# Tuning a nanobody against a universal stress protein

Target, a universal stress protein from Chloroflexota (possibly one domain of it): MSVEYKKIMVTLDGSTLAAQALPHALALAELHQAELILFRVVQEAHFVEEFVTEGKIQVDQRQEQWLNEATTALDELAAELRLHQLKVTPVVEVGLPAEAIVDYARQHEVSLIVMSTHGRTGLARWVYGSVADKVLRGAPCPVLLVRAVI

Starting nanobody, the binder (numbered sequentially, like the target): QVQLQESGGGLVQAGGSLRLSCAASGGTSFIFAMAWFRQAPGKAREFAAGISTVNGKTDYEDSVKGRFTISRDNAKNTMYLQMNSLKPEDTAVYYCAASNLYGDINWSDLSEWDYWGKGTQVTVSS

Structure prediction before any mutation:
Amino acid sequence: MSVEYKKIMVTLDGSTLAAQALPHALALAELHQAELILFRVVQEAHFVEEFVTEGKIQVDQRQEQWLNEATTALDELAAELRLHQLKVTPVVEVGLPAEAIVDYARQHEVSLIVMSTHGRTGLARWVYGSVADKVLRGAPCPVLLVRAVI
Amino acid sequence: QVQLQESGGGLVQAGGSLRLSCAASGGTSFIFAMAWFRQAPGKAREFAAGISTVNGKTDYEDSVKGRFTISRDNAKNTMYLQMNSLKPEDTAVYYCAASNLYGDINWSDLSEWDYWGKGTQVTVSS
Repeated sequence: MSVEYKKIMVTLDGSTLAAQALPHALALAELHQAELILFRVVQEAHFVEEFVTEGKIQVDQRQEQWLNEATTALDELAAELRLHQLKVTPVVEVGLPAEAIVDYARQHEVSLIVMSTHGRTGLARWVYGSVADKVLRGAPCPVLLVRAVI
Repeated sequence: QVQLQESGGGLVQAGGSLRLSCAASGGTSFIFAMAWFRQAPGKAREFAAGISTVNGKTDYEDSVKGRFTISRDNAKNTMYLQMNSLKPEDTAVYYCAASNLYGDINWSDLSEWDYWGKGTQVTVSS
């Protein structure tokens, strides 16, 4: 086999649906002795409908909380995975998921993106027709889509 | 394939203590959660205690809270259940379970658990 995946990104969002991609990414990372990038995009709080009537300070505090929770969760996962001798890099960004995934993959020469067909939003249309579709159109590398079981 | 082996079951008088062990072996699978379930005669298998391998957070079924303590050996995929102040109603086959699913696991949902041990009998006499 002449194809090697040296840097594998798995996209996570805190949900078990997105996390169904993780076993696949782990298997490939072990097989190829690849660096595994744990990539999570946190939604901007001011775009959340529940927060529309809140003040800027309260929205900023919620944004910081979400970012801290995501960072802590990913750091804990990275620490556990490193016990299995994997090279793991946790990355948390705030913004639009598809754009962040594609931009990071291009900038850091990611060799494989592994992601679930479903994620945190709970809208089947969103997961099926939005983030995955945009990543496929823009990705600088192969994409492995894992069909989530609901 | 991950294999789970329970040990430490047996007969004990009410008020006594037992410590169960569950060792995981047989592969390179990543385990993100482990749990103890129990099944009394004529009843459904039910969640008793669980632990995340990622952050160490634990959860307990209400009837065992304060009496049972779940813990894990960080160096190995080995889980323990310290059972204190045992009651006759704790009599059951205790099963070790493990999940390779990362995230917000529903502890009591049997479908969330990918690997199961064969069980170990715990009998509490009055």

All structures and binding effects here are computed estimates that only experiments could confirm.

## Step 1

The starting design is the first baseline, and its CDR3 residue Asn106 has no steady target contact. How does p.Asn106Asp affect recognition?

Prediction: Recognition looks essentially the same, so the baseline stays. Aspartate makes no lasting contact either, which probably explains why its charge matters little.

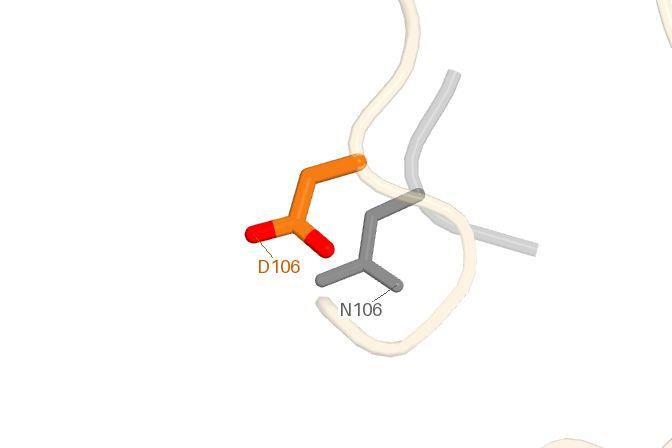
Close-up of p.Asn106Asp, with no target residue near enough to draw; throughout the close-ups, old side chains are gray, new ones orange and target residues blue. In every panel, a dashed line is a polar contact in that particular model; the discussion ignores those that don't recur across predictions.

## Step 2

Binder Phe30, in CDR1, rests against target Leu26, Glu30, Leu81, His84 and Leu86. Does p.Phe30Leu make the binder less sticky?

Prediction: Yes, far less sticky, and the mutation is dropped. No reliable bound arrangement emerges. Leucine is also hydrophobic, so this patch seems to depend on phenylalanine's particular size and flat shape.

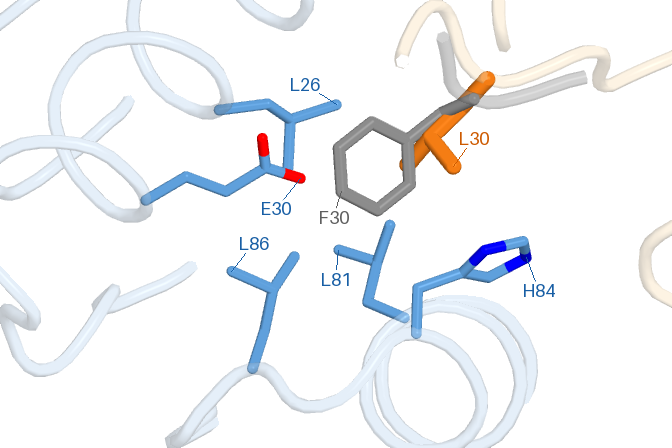
p.Phe30Leu beside target Leu26, Glu30, Leu81, His84 and Leu86.

## Step 3

Binder Thr28 grazes target Glu30, Phe30 covers the patch around target Leu26, Asn55 (CDR2) brushes target Glu76, and Leu101 (CDR3) lies against target Thr16 and Gln20. Would binding be better or worse after p.Thr28Glu, p.Phe30Tyr, p.Asn55Tyr and p.Leu101Val?

Prediction: Much worse, so none is kept. The complex cannot be modelled with confidence. A hydroxyl among leucines, or a negative charge near target Glu30, could be responsible, but the mutations cannot be separated.

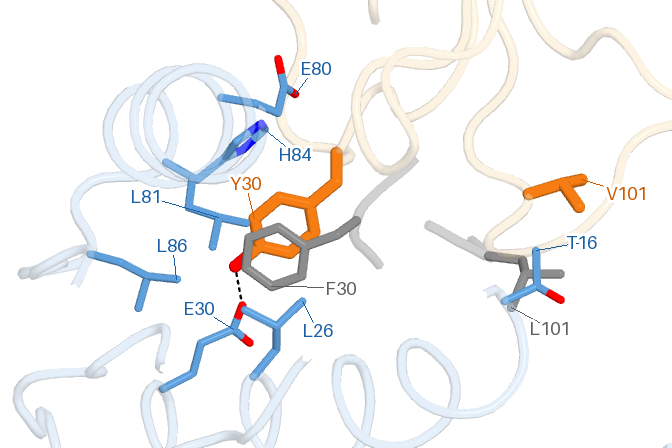
p.Phe30Tyr and p.Leu101Val with target Thr16, Leu26, Glu30, Glu80, Leu81, His84 and Leu86.

## Step 4

Neither Trp107 nor Trp113 in the binder's CDR3 holds a steady target contact. What do p.Trp107Tyr and p.Trp113Tyr do to recognition?

Prediction: Recognition improves, and both join the baseline. The tyrosines also stay off the target, so contacts do not explain the gain. Smaller rings might let the loop settle differently.

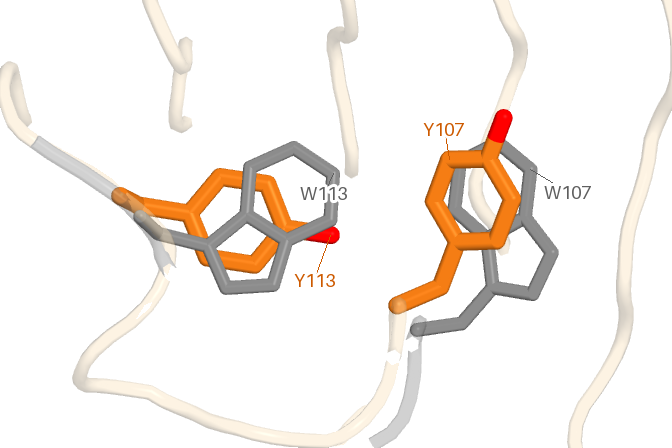
p.Trp107Tyr and p.Trp113Tyr, with no target residue within drawing range.

## Step 5

Binder Thr28 and Asn100 (CDR3) lightly touch target Glu30 and Pro23, respectively. With p.Thr28Ala and p.Asn100Phe, does the binder become less sticky?

Prediction: Yes, by a wide margin, and both are discarded. No dependable pose is found. A bulky ring may crowd the target helix, though the alanine could also contribute.

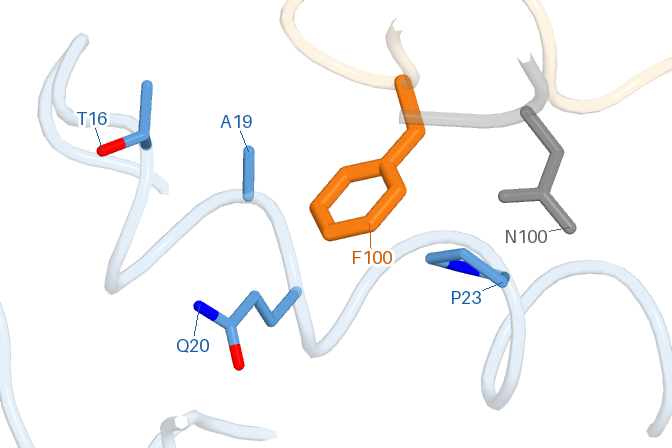
p.Asn100Phe near target Thr16, Ala19, Gln20 and Pro23.

## Step 6

Binder Ile31 (CDR1) skims target Glu80, while Tyr102 (CDR3) nestles against target Ala19, Leu22 and Leu77. Would p.Ile31Arg with p.Tyr102Ser bind better or worse?

Prediction: Far worse, leaving the baseline unchanged. The binder's placement becomes uncertain. Serine is probably too small and polar to cover that hydrophobic surface, although the arginine's share is unknown.

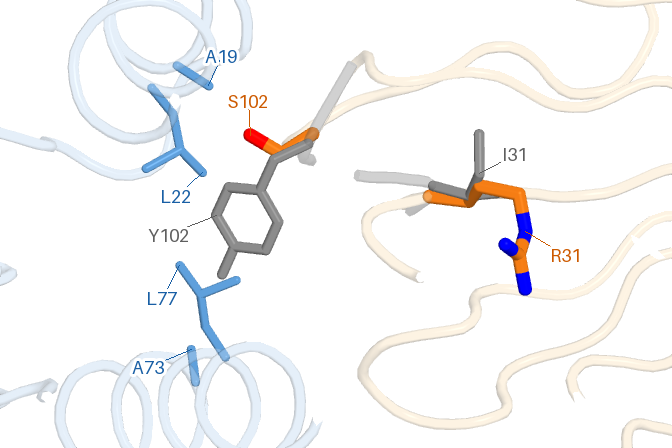
p.Tyr102Ser and p.Ile31Arg overlaid on the baseline pose, with target Ala19, Leu22, Ala73 and Leu77.

## Step 7

Binder Glu112, in CDR3, makes no lasting contact with the target. What is the effect of p.Glu112Val on recognition?

Prediction: Recognition improves, and Val112 is carried forward. It forms no steady contact either, so any explanation is indirect. Losing a negative charge might ease the approach to a site bearing several glutamates, or alter the loop's shape.

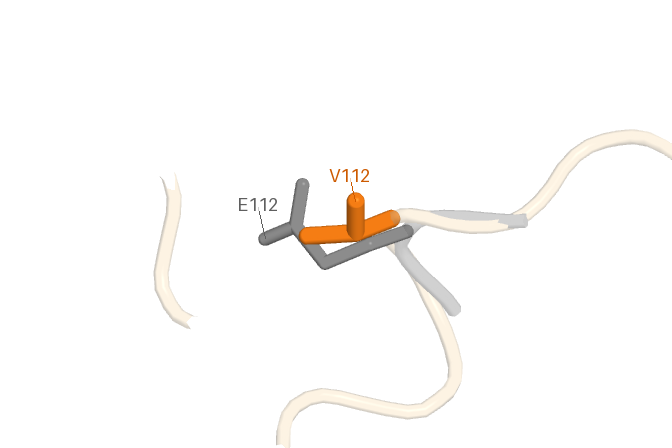
p.Glu112Val, with no target residue close enough to show.

## Step 8

Binder Thr28 sits at the interface rim, just reaching target Glu30. Is the p.Thr28Ser variant less sticky?

Prediction: No, about equally sticky, so threonine stays. Serine keeps both the hydroxyl and the glancing contact, suggesting that the lost methyl group does little.

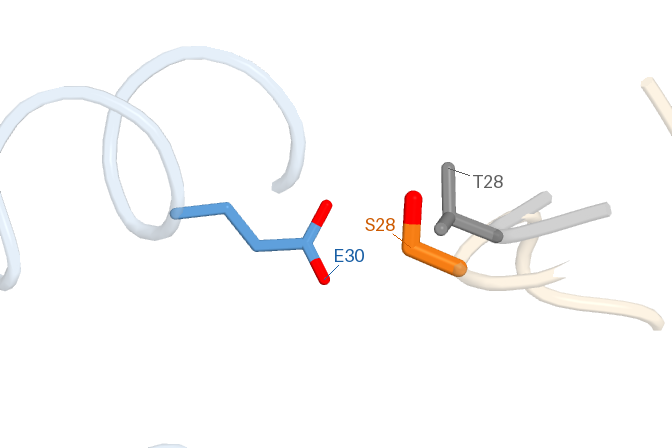
p.Thr28Ser next to target Glu30.

## Step 9

Binder Tyr102 covers target Ala19, Leu22 and Leu77. Would binding be better or worse after p.Tyr102Leu alone?

Prediction: Much worse, and tyrosine is retained. The variant has no convincing bound pose. Hydrophobicity alone appears insufficient: the site probably needs the ring's breadth, and perhaps its hydroxyl.

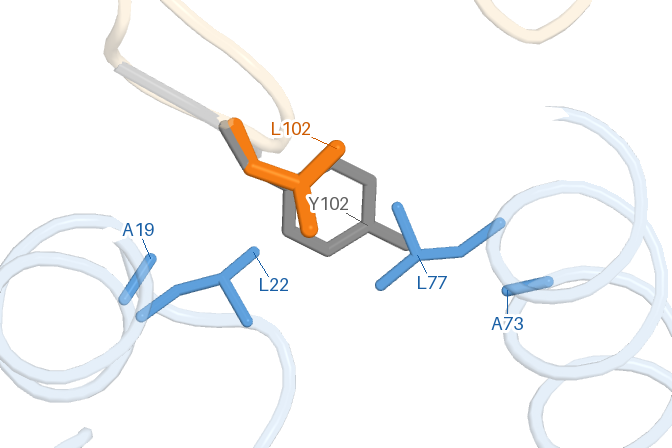
p.Tyr102Leu overlaid on the baseline pose, with target Ala19, Leu22, Ala73 and Leu77.

## Step 10

Binder Asn100 grazes target Pro23, and Tyr102 leans on target Ala19, Leu22 and Leu77. How do p.Asn100Tyr and p.Tyr102Ser together affect recognition?

Prediction: Recognition suffers severely, and neither is adopted. No trustworthy complex emerges. A tyrosine two positions earlier apparently cannot replace Tyr102, and may itself be too bulky there.

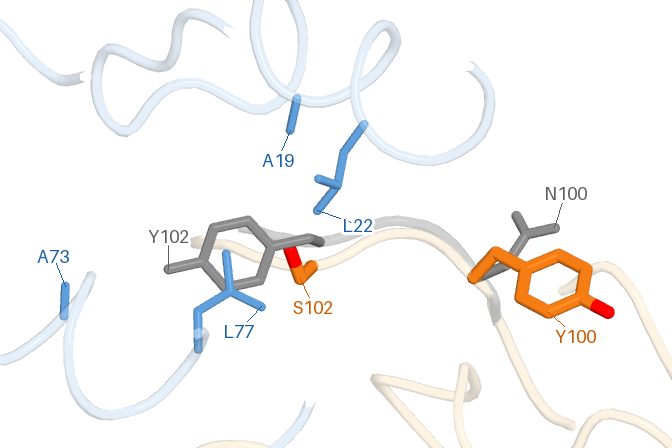
p.Tyr102Ser and p.Asn100Tyr overlaid on the baseline pose, with target Ala19, Leu22, Ala73 and Leu77.

## Step 11

Binder Thr53, in CDR2, only brushes target Glu80. Does p.Thr53Tyr make the binder less sticky?

Prediction: No, stickiness is about the same, and the baseline stands. Tyrosine likewise just brushes Glu80, while binder Val54 loses its contact with that residue. This edge position seems to have room for a ring without gaining from it.

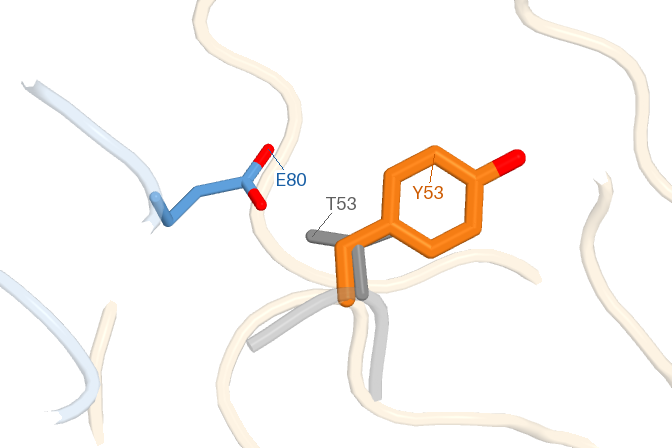
p.Thr53Tyr beside target Glu80.

## Step 12

Binder Thr28 skims target Glu30, and Phe30 fills the patch around target Leu26. Binder Val54 meets target Glu76, Leu77 and Glu80, and Asp104 (CDR3) grazes target Thr16. Would p.Thr28Ile, p.Phe30Leu, p.Val54Ile and p.Asp104Asn give better or worse binding?

Prediction: Far worse, and all are set aside. The binding geometry is unresolved. Since p.Phe30Leu did this alone in step 2, it could account for the loss, leaving the others hard to judge.

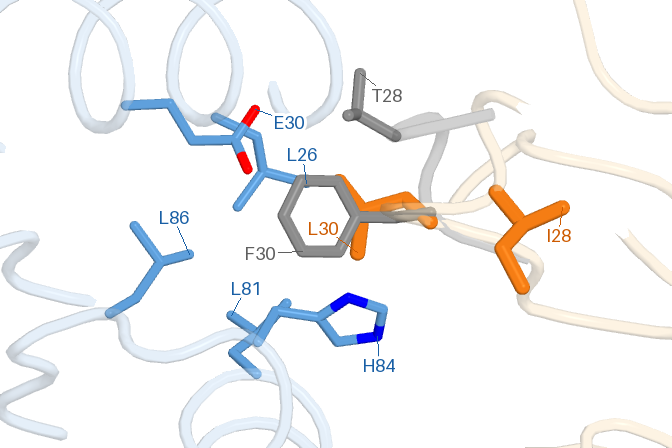
p.Phe30Leu and p.Thr28Ile overlaid on the baseline pose, with target Leu26, Glu30, Leu81, His84 and Leu86.

## Step 13

Binder Phe30 contacts target Leu26, Glu30, Leu81, His84 and Leu86. Binder Thr28 lightly touches target Glu30, as Ile31 and Thr53 do target Glu80. How does recognition respond to p.Thr28Arg, p.Phe30Trp, p.Ile31Val and p.Thr53Asp?

Prediction: Recognition suffers, so the baseline holds. Tryptophan reaches the same target residues, and the other contacts remain faint, with no salt bridge from Arg28. The larger ring may fit less well, or Asp53 may repel target Glu80, but neither is tested alone.

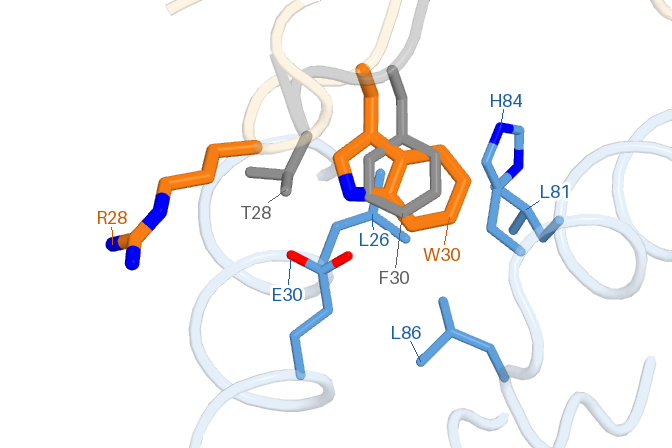
p.Phe30Trp and p.Thr28Arg with target Leu26, Glu30, Leu81, His84 and Leu86.

## Step 14

Binder Ile105, in CDR3, makes glancing contact with target Thr16. Is the binder less sticky with p.Ile105Ser?

Prediction: Yes, less sticky, and isoleucine stays. Serine still grazes Thr16, and binder Leu101 picks up contact with target Gln20, so the contacts do not explain the decline. Isoleucine's bulk may support the loop.

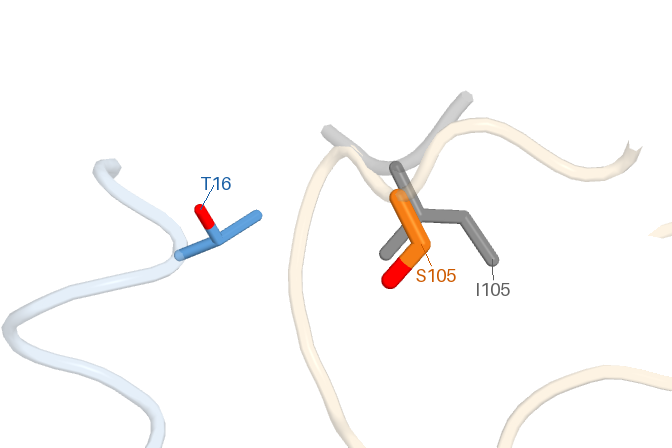
p.Ile105Ser near target Thr16.

## Step 15

Binder Asp104 only just reaches target Thr16. Would binding be better or worse after p.Asp104Gly?

Prediction: Much worse, so aspartate remains. The binder finds no well-defined position, which is more than such a faint contact would explain. Losing the side chain and gaining glycine's flexibility may unsettle the loop that presents Tyr102.

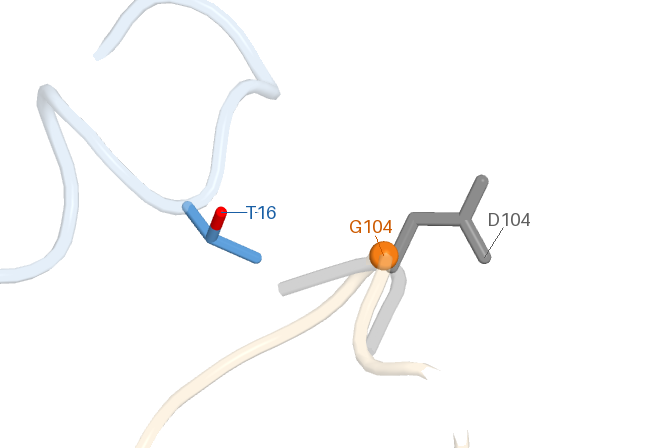
p.Asp104Gly overlaid on the baseline pose, with target Thr16.

## Step 16

Binder Phe30 and Tyr102 cover the patches around target Leu26 and Leu22, while Thr28 and Ile105 brush target Glu30 and Thr16, respectively. What happens to recognition with p.Thr28Asp, p.Phe30Pro, p.Tyr102Val and p.Ile105Val?

Prediction: Recognition suffers greatly, and nothing is carried forward. No credible pose remains. Removing both rings is the likely cause, as replacing either alone is already very costly in the models.

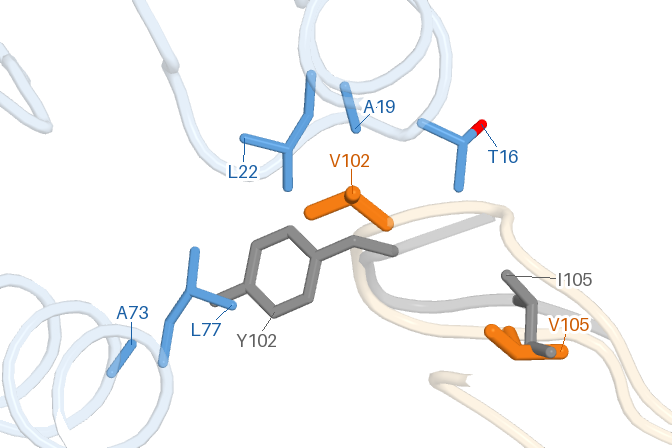
p.Tyr102Val and p.Ile105Val overlaid on the baseline pose, with target Thr16, Ala19, Leu22, Ala73 and Leu77.

## Step 17

Binder Thr28 and Thr53 graze target Glu30 and Glu80, respectively. In CDR3, Leu101 rests on target Thr16 and Asp114 has no steady partner. Do p.Thr28Ser, p.Thr53Tyr, p.Leu101Ile and p.Asp114Ala make the binder less sticky?

Prediction: No, it becomes stickier, and all four enter the baseline. Ser28 and Tyr53 keep their light contacts, Ile101 and Ala114 have no steady ones, and binder Val54 lets go of target Glu80. These contacts do not explain the gain. The first two mutations are neutral individually, which points to the CDR3 changes or to a combined effect.

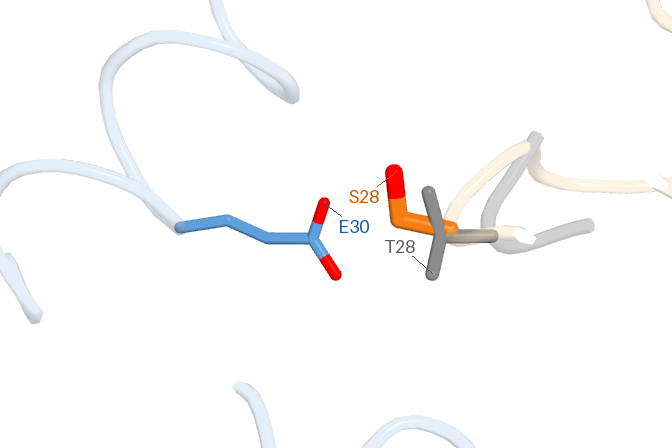
p.Thr28Ser beside target Glu30.

## Step 18

Binder Phe30 occupies the patch around target Leu26, and Phe32 (CDR1) presses on target Leu22, Leu77 and Leu81. Binder Tyr102 meets target Ala19, Leu22 and Leu77, and Asp104 skims target Thr16. Would p.Phe30His, p.Phe32Gln, p.Tyr102Arg and p.Asp104Phe bind better or worse?

Prediction: Far worse, and the baseline is kept. No reliable complex is obtained. Polar or charged side chains probably suit this leucine-rich surface poorly, though no single mutation can be blamed.

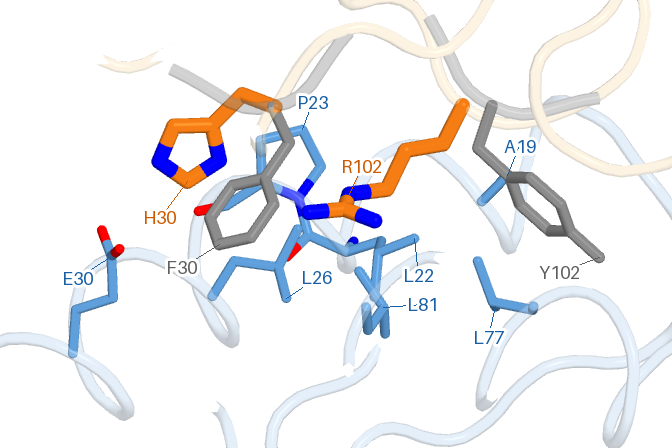
p.Tyr102Arg and p.Phe30His overlaid on the baseline pose, with target Ala19, Leu22, Pro23, Leu26, Glu30, Leu77 and Leu81.

## The overall best design

The step 17 design is predicted to bind far better than the start, with moderate confidence in its modelled interface. It carries p.Thr28Ser, p.Thr53Tyr, p.Leu101Ile, p.Trp107Tyr, p.Glu112Val, p.Trp113Tyr and p.Asp114Ala.

Final sequence: QVQLQESGGGLVQAGGSLRLSCAASGGSSFIFAMAWFRQAPGKAREFAAGISYVNGKTDYEDSVKGRFTISRDNAKNTMYLQMNSLKPEDTAVYYCAASNIYGDINYSDLSVYAYWGKGTQVTVSS

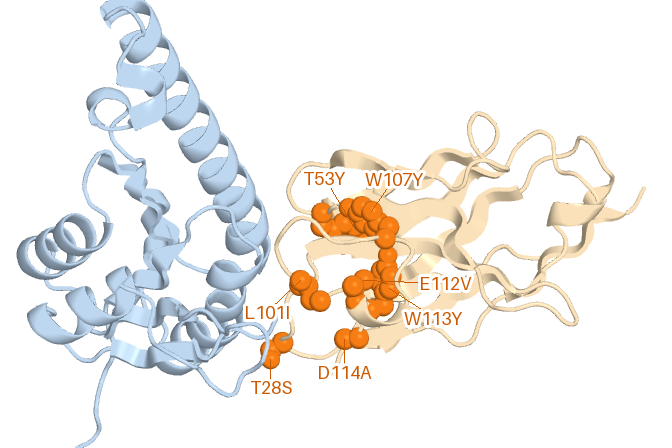
The whole final complex, with the target pale blue, the binder pale orange and side chains that differ from the start as orange spheres.

## What this target wants

The predictions favor aromatic rings on a mostly helical, leucine-rich surface. Binder Phe30 covers target Leu26, Glu30, Leu81, His84 and Leu86; Phe32 covers target Leu22, Leu77 and Leu81; and Tyr102 covers target Ala19, Leu22 and Leu77. The case for Phe32 rests mainly on its contacts, since it is never mutated alone.

Around these rings, the binder's small hydrophobic Val54 meets target Glu76 and Leu77. In the binder's framework, positively charged Arg72 forms a salt bridge with target Glu80, and Asn74 lies against target Leu83.

The modelled gains come with changes that add no direct contact, mostly in CDR3, including smaller rings and fewer acidic residues in its later part. The predictions favor exploring there while keeping Asp104 and Ile105. They argue against replacing Phe30 or Tyr102, even with leucine, and more tentatively against a bulky ring at binder position 100.